# Nanobody side chains at the surface of a Nepetoideae dirigent protein

The target is a dirigent protein from Nepetoideae; the sequence may be one domain of it.

Target sequence: MARKLMLFHMLMALSMLTARLEARGKFPIVHFIDAMSRPIDLHIRSGGLSSSAQLQPGQDYGMRLKVDDVHSVMSVCGSTFASFNAYEPARDKGYAAVFWRGSYKGFYMSHNKVHWNLVARWEYE

Starting nanobody, with residues numbered sequentially along the chain: QVQLVESGGGLVQAGGSLRLSCAASGSFSYIIIMGWYRQAPGKERELVAAIRSFGRTNYADSVKGRFTISRDNAKNTVYLQMNSLKPEDTAVYYCNFLIVIREGGRNRMKRYWGKGTPVTVSS

In silico complex, binder last:
């Protein structure tokens, strides 16, 4: 009885520690989805940090956040661009993910991949 | 507020090589496309080569296999390596960048041209 109870508590403590360690990386994952027939360029900035990625048609690129701050995006497709905030603490904190779908009209946003809002249209010269 | 400075043109014999450079200076957010155009006397300006930020290139058919475009993003510079030059490559070469700048709190996409650098290929 006592050995089984101690093992149970040790396993529960390890499970909770594992959950705490996983939660430490607990900003939403920001997904960028290329729903076009062409590559989409992403240029991402937050504070003084920057990164870039190119999506291929059909690609879903997941980005983990390093800071809980606004992440702005300049996206390029062909000779057009779109800009939007891919992560905003007030909008997105508390969700597991933020999804951005690059389509012919522009970028749609969703927290659940079911309800999509057009947020940024492609702009031309 | 943005200037493009070309260099590397000149006179060269057929079969020779030249390397053109063009650097952007000034205030801008991001360079989308770097490219080279040329205009020979009595002809319309034509695209020679273009390169995007992730390295995808586009070449005119008349230069494929002989010219190579490259970019150095840290220096905001584009290069055109021109090999196996022919007299028909004689033209003024212009660099052209498609750039996102910030004006009045908005991002705007604008195209900038260099002043041109002459290239003469003698037979």
């Amino acid at each position: 009885m006592a050995r089984k109870l101690m093992l149970f508590h040790m396993l529960m403590a390890l499970s909770m520690l594992t959950a705490r360690l996983e939660a430490r990386g607990k900003f939403p994952i920001v997904h960028f989805i290329d729903a076009m027939s062409r590559p989409i360029d992403l240029h991402i900035r937050s504070g003084g940090l920057s990164s870039s990625a190119q999506l291929q048609p059909g690609q879903d690129y997941g980005m983990r956040l390093k800071v809980d701050d606004v992440h702005s995006v300049m996206s390029v497709c062909g000779s057009t661009f779109a800009s939007f905030n891919a992560y905003e603490p007030a909008r997105d904190k508390g969700y597991a993910a933020v999804f951005w779908r690059g389509s012919y009209k522009g970028f749609y946003m969703s927290h659940n991949k079911v309800h999509w809002n057009l947020v940024a249209r492609w702009e031309y010269e | 507020q943005v200037q493009l400075v070309e260099s590397g043109g000149g006179l060269v014999q057929a079969g020779g090589s030249l390397r053109l450079s063009c650097a952007a200076s000034g205030s801008f957010s991001y360079i989308i496309i770097m490219g080279w155009y040329r205009q020979a006397p009595g002809k319309e300006r034509e695209l020679v080569a273009a390169i995007r930020s992730f390295g995808r290139t586009n070449y005119a058919d008349s230069v494929k296999g002989r010219f190579t475009i490259s970019r150095d993003n840290a220096k905001n510079t584009v290069y055109l390596q021109m090999n196996s030059l022919k007299p028909e490559d004689t033209a003024v070469y212009y660099c052209n960048f498609l750039i996102v700048i910030r004006e009045g709190g908005r991002n705007r996409m604008k195209r900038y041209w260099g002043k041109g650098t002459p290239v003469t290929v003698s037979s």

Every structure and every verdict on binding below was computed, and none was measured in an experiment.

## CDR2 at the G78 loop

The first variant made a single swap, R to S at position 52, in CDR2. It was predicted to be deleterious, so the starting design remained the current lead. In that design, the side chain of the binder's R52 hydrogen-bonded to the backbone of the target's G78, which lies in a loop between strands. The model could not place S52 with confidence, so the replacement's own contacts are unknown. Serine is much shorter than arginine and carries no charge, and it probably could not reach G78 in the same way.

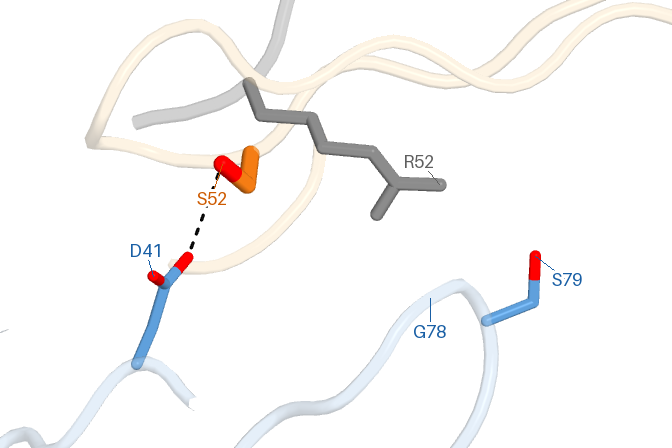
Close-up of R52S in the binder, with the old side chain in gray, the new one in orange, and target residues D41, G78 and S79 in blue. Here and below, any dashes link polar atoms that lie close in one sampled model; the description keeps to bonds found in a majority of the models.

## CDR1 beside H43 and R45

The next variant combined three swaps: S to Y at position 29 and Y to F at position 30, both in CDR1, and K to R at position 110 in CDR3. Together they were predicted to be beneficial, and the triple variant became the current lead.

The clearest change was at position 29. The binder's S29 had made only marginal contact with the target's R45, whereas Y29 packed against both R45 and M74, and its backbone formed a hydrogen bond to R45. One position along, F30 kept the packing against H43 that Y30 had provided, without the tyrosine's hydroxyl. Position 110 had no steady contact with the target before or after, and its swap preserved the positive charge. The larger aromatic surface at position 29 is a plausible source of the gain, but the three swaps were never tested apart, so the credit stays shared.

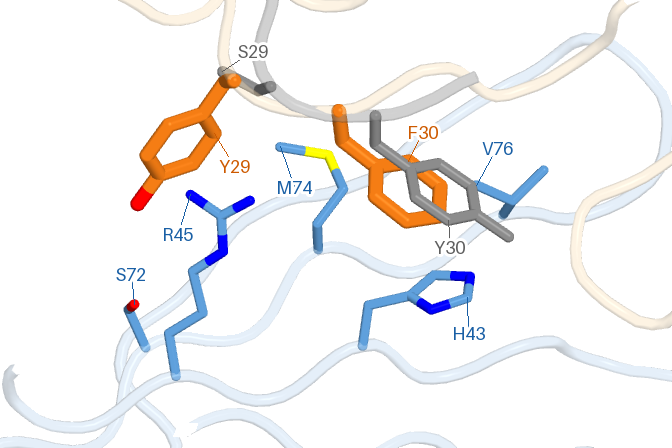
Close-up of Y30F and S29Y in the binder, with target residues H43, R45, S72, M74 and V76.

## CDR3 near E125

A single swap followed in CDR3, L to K at position 98. The prediction was deleterious, and the current lead was kept. The binder's L98 had packed against the target's E125, but K98 had no confidently modelled position. On charge alone, a lysine beside a glutamate might look attractive. The result suggests that losing leucine's nonpolar side chain mattered more here than adding a positive charge, particularly as the binder's R111 already formed a salt bridge with E125.

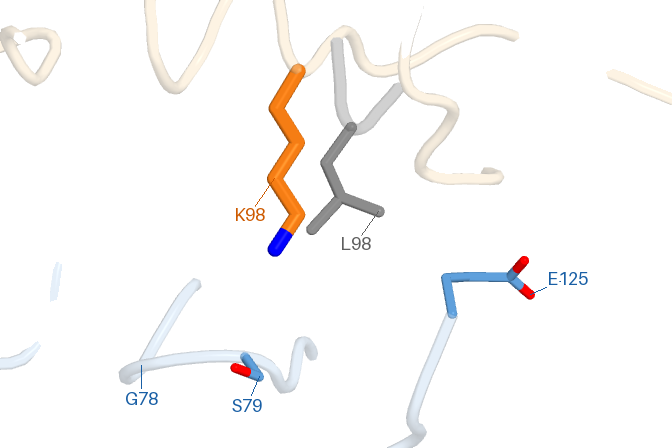
Close-up of L98K in the binder, with target residues G78, S79 and E125.

## CDR2 across D41, H43 and S52 to Q54

The swap of F to Y at position 54, in CDR2, adds just one hydroxyl to the ring. Even so, it was predicted to be strongly deleterious and was not carried forward. The binder's F54 had one of the broadest footprints in the interface, packing against D41, H43, S52, A53 and Q54 of the target. Y54 could not be placed reliably, so there is no dependable set of new contacts to compare. The extra polar group may be poorly accommodated at this spot, but the contacts do not show why so small a change should cost so much.

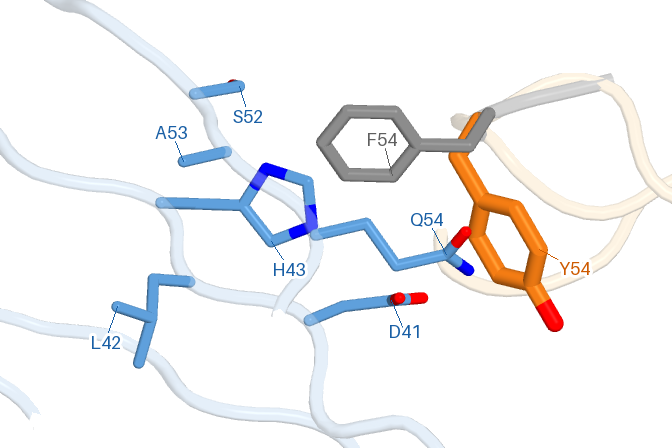
Close-up of F54Y, with the variant laid onto the earlier design's pose and target residues D41, L42, H43, S52, A53 and Q54 drawn.

## CDR1 and CDR3 around H43, V76 and F81

Another triple variant changed F to M at position 30 in CDR1, and N to S at position 107 and R to Y at position 111 in CDR3. The combination was predicted to be strongly deleterious, leaving the current lead in place. Before the swaps, the binder's F30 packed against H43, N107 packed against F81, and R111 both packed against E125 and formed a salt bridge with it. None of the three replacements had a confident position in the model. Tyrosine has no positive charge with which to keep the salt bridge, so that loss probably contributed. How much each swap cost cannot be separated.

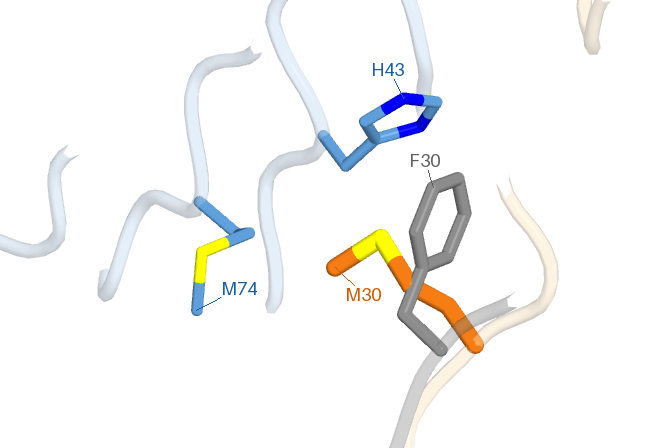
Close-up of F30M in the binder, with target residues H43 and M74.

At position 32 in CDR1, a lone swap of I to M was predicted to be beneficial, and this variant became the current lead. The binder's I32 had packed against the target's V76 alone. M32 kept that contact and extended it to S79, T80 and F81. Methionine's longer, flexible, nonpolar side chain likely explains the wider reach. Because nothing else was altered, the predicted gain belongs to this swap, at least in the sequence that surrounded it at the time.

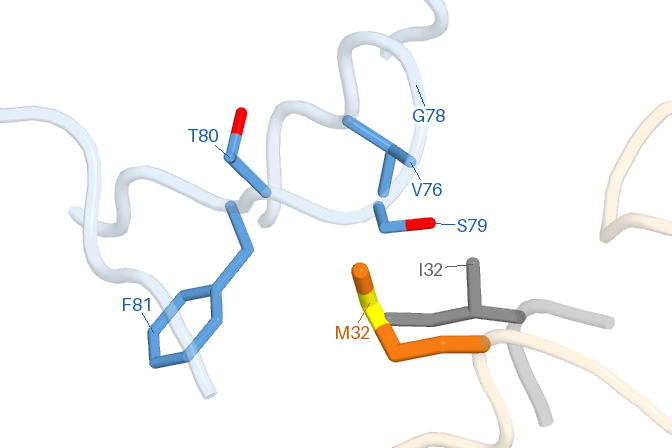
Close-up of I32M in the binder, with target residues V76, G78, S79, T80 and F81.

Attention then moved to position 109 in CDR3, where M was changed to L. With that one swap, the variant was predicted to be deleterious, and the current lead kept its methionine. The contacts offer no explanation: both M109 and L109 packed against the target's F81, Y124 and E125. Both side chains are nonpolar and of similar size, so whatever separated them lies beyond this list of neighbors.

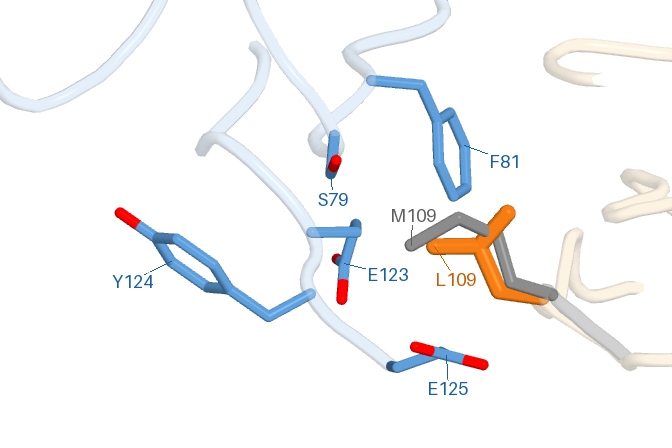
Close-up of M109L in the binder, with target residues S79, F81, E123, Y124 and E125.

Three swaps came together in the following variant: M back to I at position 32 in CDR1, and I to V at position 99 and N to L at position 107 in CDR3. As a set they were predicted to be beneficial, and all three were carried forward in a new current lead.

The modelled pose shifted, so the contacts changed well beyond the edited positions. The restored I32 packed against H43 and V76, giving up the methionine's contacts with S79, T80 and F81. Position 99 had no steady target contact with either residue. N107 had packed against F81 and hydrogen-bonded to S83, whereas L107 packed against S72 and M74. Elsewhere, the binder's F30 gained packing against I44 and S50 but lost M74 and V76, and Y29 also lost M74. One new feature looked unhelpful, with the binder's R56 now close to the target's R38, which has the same charge. A nonpolar leucine beside M74 is a reasonable candidate for the improvement, but the data do not isolate it from the other two swaps.

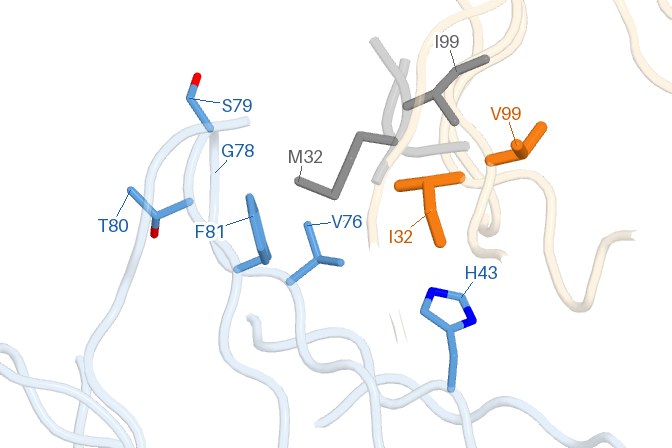
Close-up of M32I and I99V in the binder, with target residues H43, V76, G78, S79, T80 and F81.

## CDR3 position 107 near S72, M74 and S83

Position 107 was next tested by itself, with L changed to K. This was predicted to be strongly deleterious, and the current lead retained its leucine. On paper, the lysine was well connected: L107 had packed against the target's S72 and M74, while K107 packed against M74, F81 and S83 and hydrogen-bonded to S83. The pose shifted again, however. The binder's F54 gained H43, V100 gained F81 and M109 gained E125, but Y29 lost R45 and F30 lost I44 and S50. A charged side chain probably suits this partly nonpolar site less well than leucine does, and the new hydrogen bond did not make up the difference.

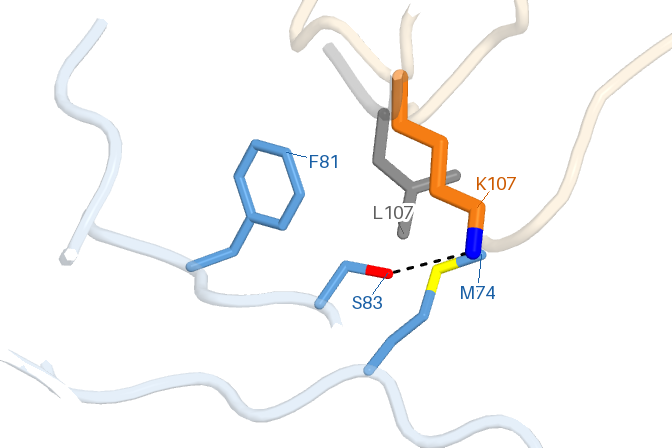
Close-up of L107K, with the old binder laid onto the new pose and target residues M74, F81 and S83 drawn.

The same leucine was then changed to G, again as a lone swap. The outcome was strongly deleterious by prediction, so L107 stayed in the current lead. Glycine has no side chain with which to replace the packing against S72 and M74, which may account for the loss. The model gave no trustworthy position for G107.

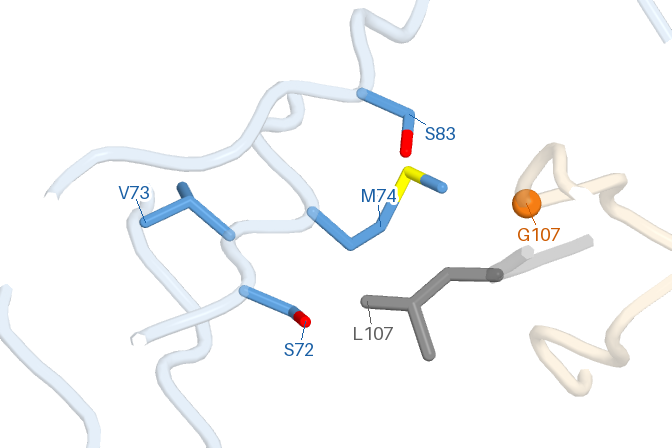
Close-up of L107G in the binder, with target residues S72, V73, M74 and S83.

A broader variant joined I to V at position 32 in CDR1 with L to F at position 107 and R to I at position 108 in CDR3. It was predicted to be strongly deleterious, and none of its swaps was kept. In the current lead, the binder's I32 packed against H43 and V76, L107 packed against S72 and M74, and R108 made only slight contact with M74. All three new residues lacked a confident placement. The swaps altered size at two positions and removed a charge at the third, and nothing here shows which change did the harm.

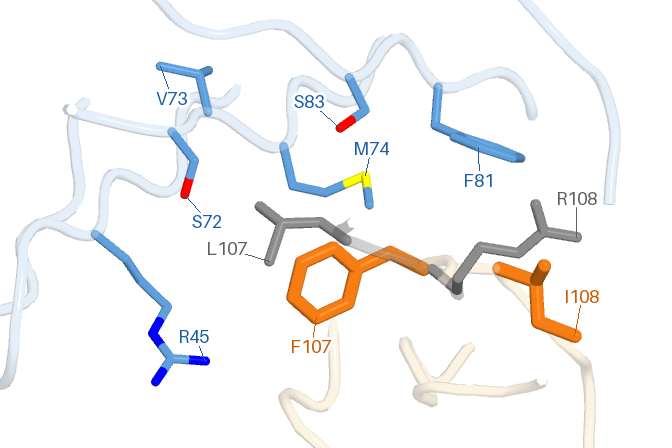
Close-up of L107F and R108I in the binder, with target residues R45, S72, V73, M74, F81 and S83.

## CDR3 position 109 against M74 and F81

Back at position 109, a single swap replaced M with F. The prediction was strongly deleterious, and the current lead did not change. M109 now packed against the target's M74 and F81, a slightly different set of neighbors from before the pose shift. F109 could not be placed confidently. A rigid aromatic ring may fit less easily here than a flexible methionine, though without a reliable pose this remains a guess.

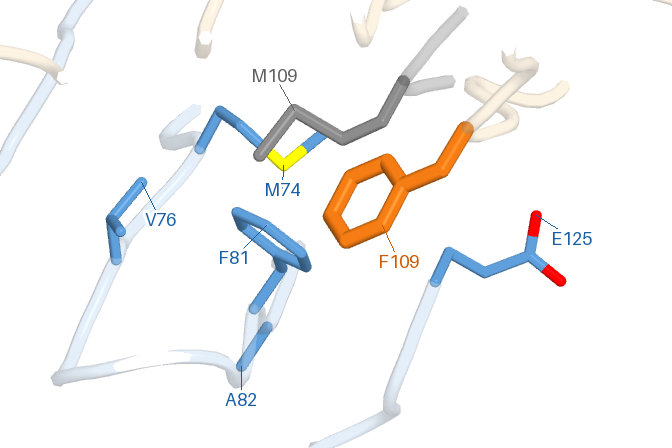
Close-up of M109F in the binder, with target residues M74, V76, F81, A82 and E125.

The swap of M to L at position 109 was then repeated in the new sequence background. This time it was predicted to be beneficial, and the L109 variant became the current lead. Once more the listed contacts were the same before and after, with M109 and L109 each packing against M74 and F81. The same substitution had been unfavorable when position 32 was M, position 99 was I and position 107 was N. Its predicted effect therefore appears to depend on the surrounding residues, in a way the contacts do not reveal.

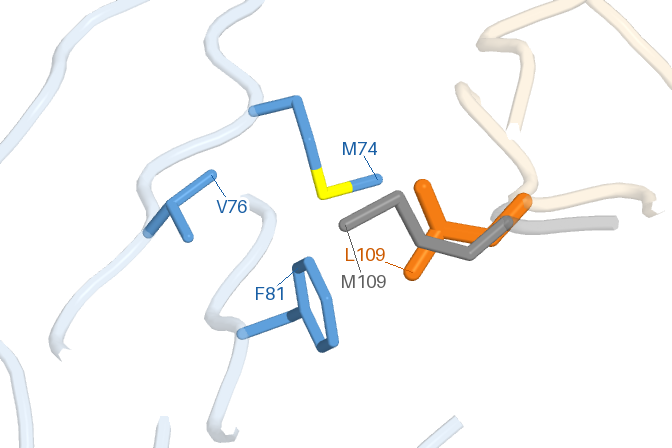
Close-up of M109L in the binder, with target residues M74, V76 and F81.

## All three loops, from R45 to E125

One variant touched every CDR, with Y to F at position 29 in CDR1, S to N at position 53 in CDR2 and L to Q at position 98 in CDR3. Despite several new contacts, it was predicted to be strongly deleterious, and the current lead stood. F29 kept the packing against the target's R45. N53 packed against H43, where S53 had made only glancing contact. Q98 hydrogen-bonded to E125 and still packed against it, but lost L98's packing against F81. Elsewhere, the binder's R56 formed a salt bridge with D41, and R102 hydrogen-bonded to S72. The exchange of a nonpolar side chain for a polar one at position 98 may have contributed, but the three effects cannot be separated.

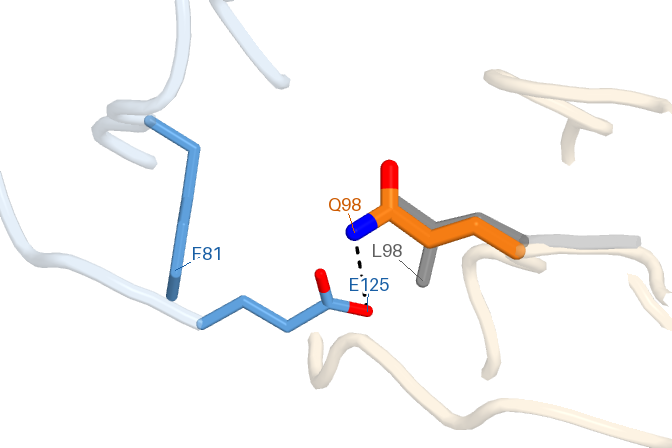
Close-up of L98Q in the binder, with target residues F81 and E125.

Another CDR3 variant combined R to K at position 102, L to N at position 107 and L to A at position 109. Its predicted effect was strongly deleterious, and the current lead was retained. R102 had touched R45 and S72 only lightly, and K102 had no steady contact at all. L107 had packed against S72, V73 and M74, while N107 made only weak contact with S72, V73 and S83. L109 had packed against M74 and F81, and A109 kept F81 alone. Some contacts appeared elsewhere: the backbone of the binder's Y29 hydrogen-bonded to R45, F30 packed against M74, and S53 hydrogen-bonded to H43, although F30 lost S50. The loss of nonpolar bulk at positions 107 and 109 likely outweighed those additions, but the shares are unresolved.

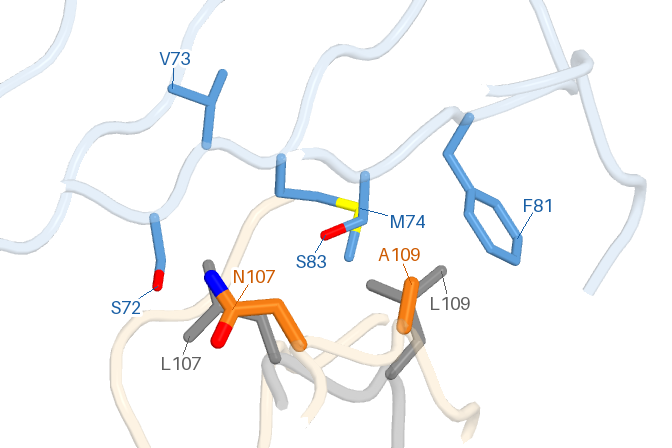
Close-up of L107N and L109A in the binder, with target residues S72, V73, M74, F81 and S83.

The best design overall was therefore the variant that introduced L109. It was predicted to be strongly beneficial relative to the starting nanobody, from which it differs by Y29, F30, V99, L107, L109 and R110.

Final design: QVQLVESGGGLVQAGGSLRLSCAASGSFYFIIIMGWYRQAPGKERELVAAIRSFGRTNYADSVKGRFTISRDNAKNTVYLQMNSLKPEDTAVYYCNFLVVIREGGRLRLRRYWGKGTPVTVSS

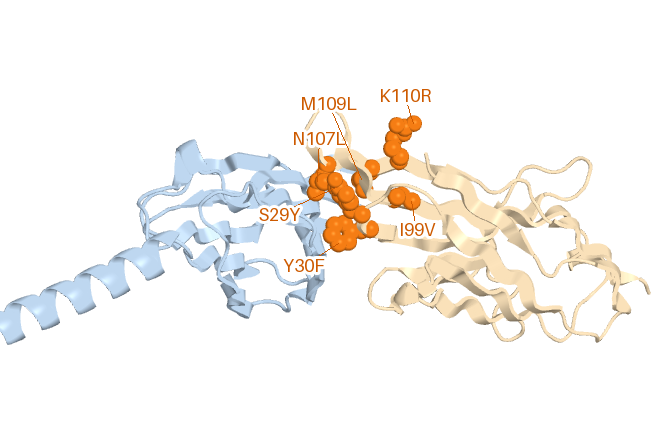
The whole final complex, with the target in pale blue, the binder in pale orange, and the side chains that differ from the starting design as orange spheres.

## What this target wants from a binder

The predictions favor a mostly nonpolar contact surface, held at its edges by two arginines. In CDR1, they support Y29 against R45, F30 against H43, I44 and S50, and a nonpolar residue at position 32 against V76. Isoleucine and methionine each served there in a different background. The evidence for Y29 and F30 comes only from combined swaps, so it is less certain.

In CDR2, R52 should be kept for its hydrogen bond to the backbone of G78, and F54 for its packing across D41, S52, A53 and Q54. Serine at position 52 and tyrosine at position 54 were each unfavorable on their own.

In CDR3, L98 suits the site beside F81 and E125. Lysine was unfavorable there, and glutamine appeared only in an unfavorable combination. V100 packs against M74 but was never varied. Position 107 favors leucine against S72, V73 and M74. Lysine and glycine failed there as single swaps, while phenylalanine and asparagine did so only alongside other changes. Position 109 favors leucine in the final background, but methionine was preferred earlier, so this choice should be tested again whenever its neighbors change. Phenylalanine is best avoided there, and alanine is doubtful. R111 is worth keeping for its salt bridge with E125, although its replacement was tested only in a group.

The broader caution concerns polar swaps in the nonpolar parts of the interface. K107 gained a hydrogen bond, and so did the variant carrying Q98, yet both were predicted to be strongly deleterious. For this target, a new polar contact is not by itself a good reason to give up a well-packed nonpolar side chain.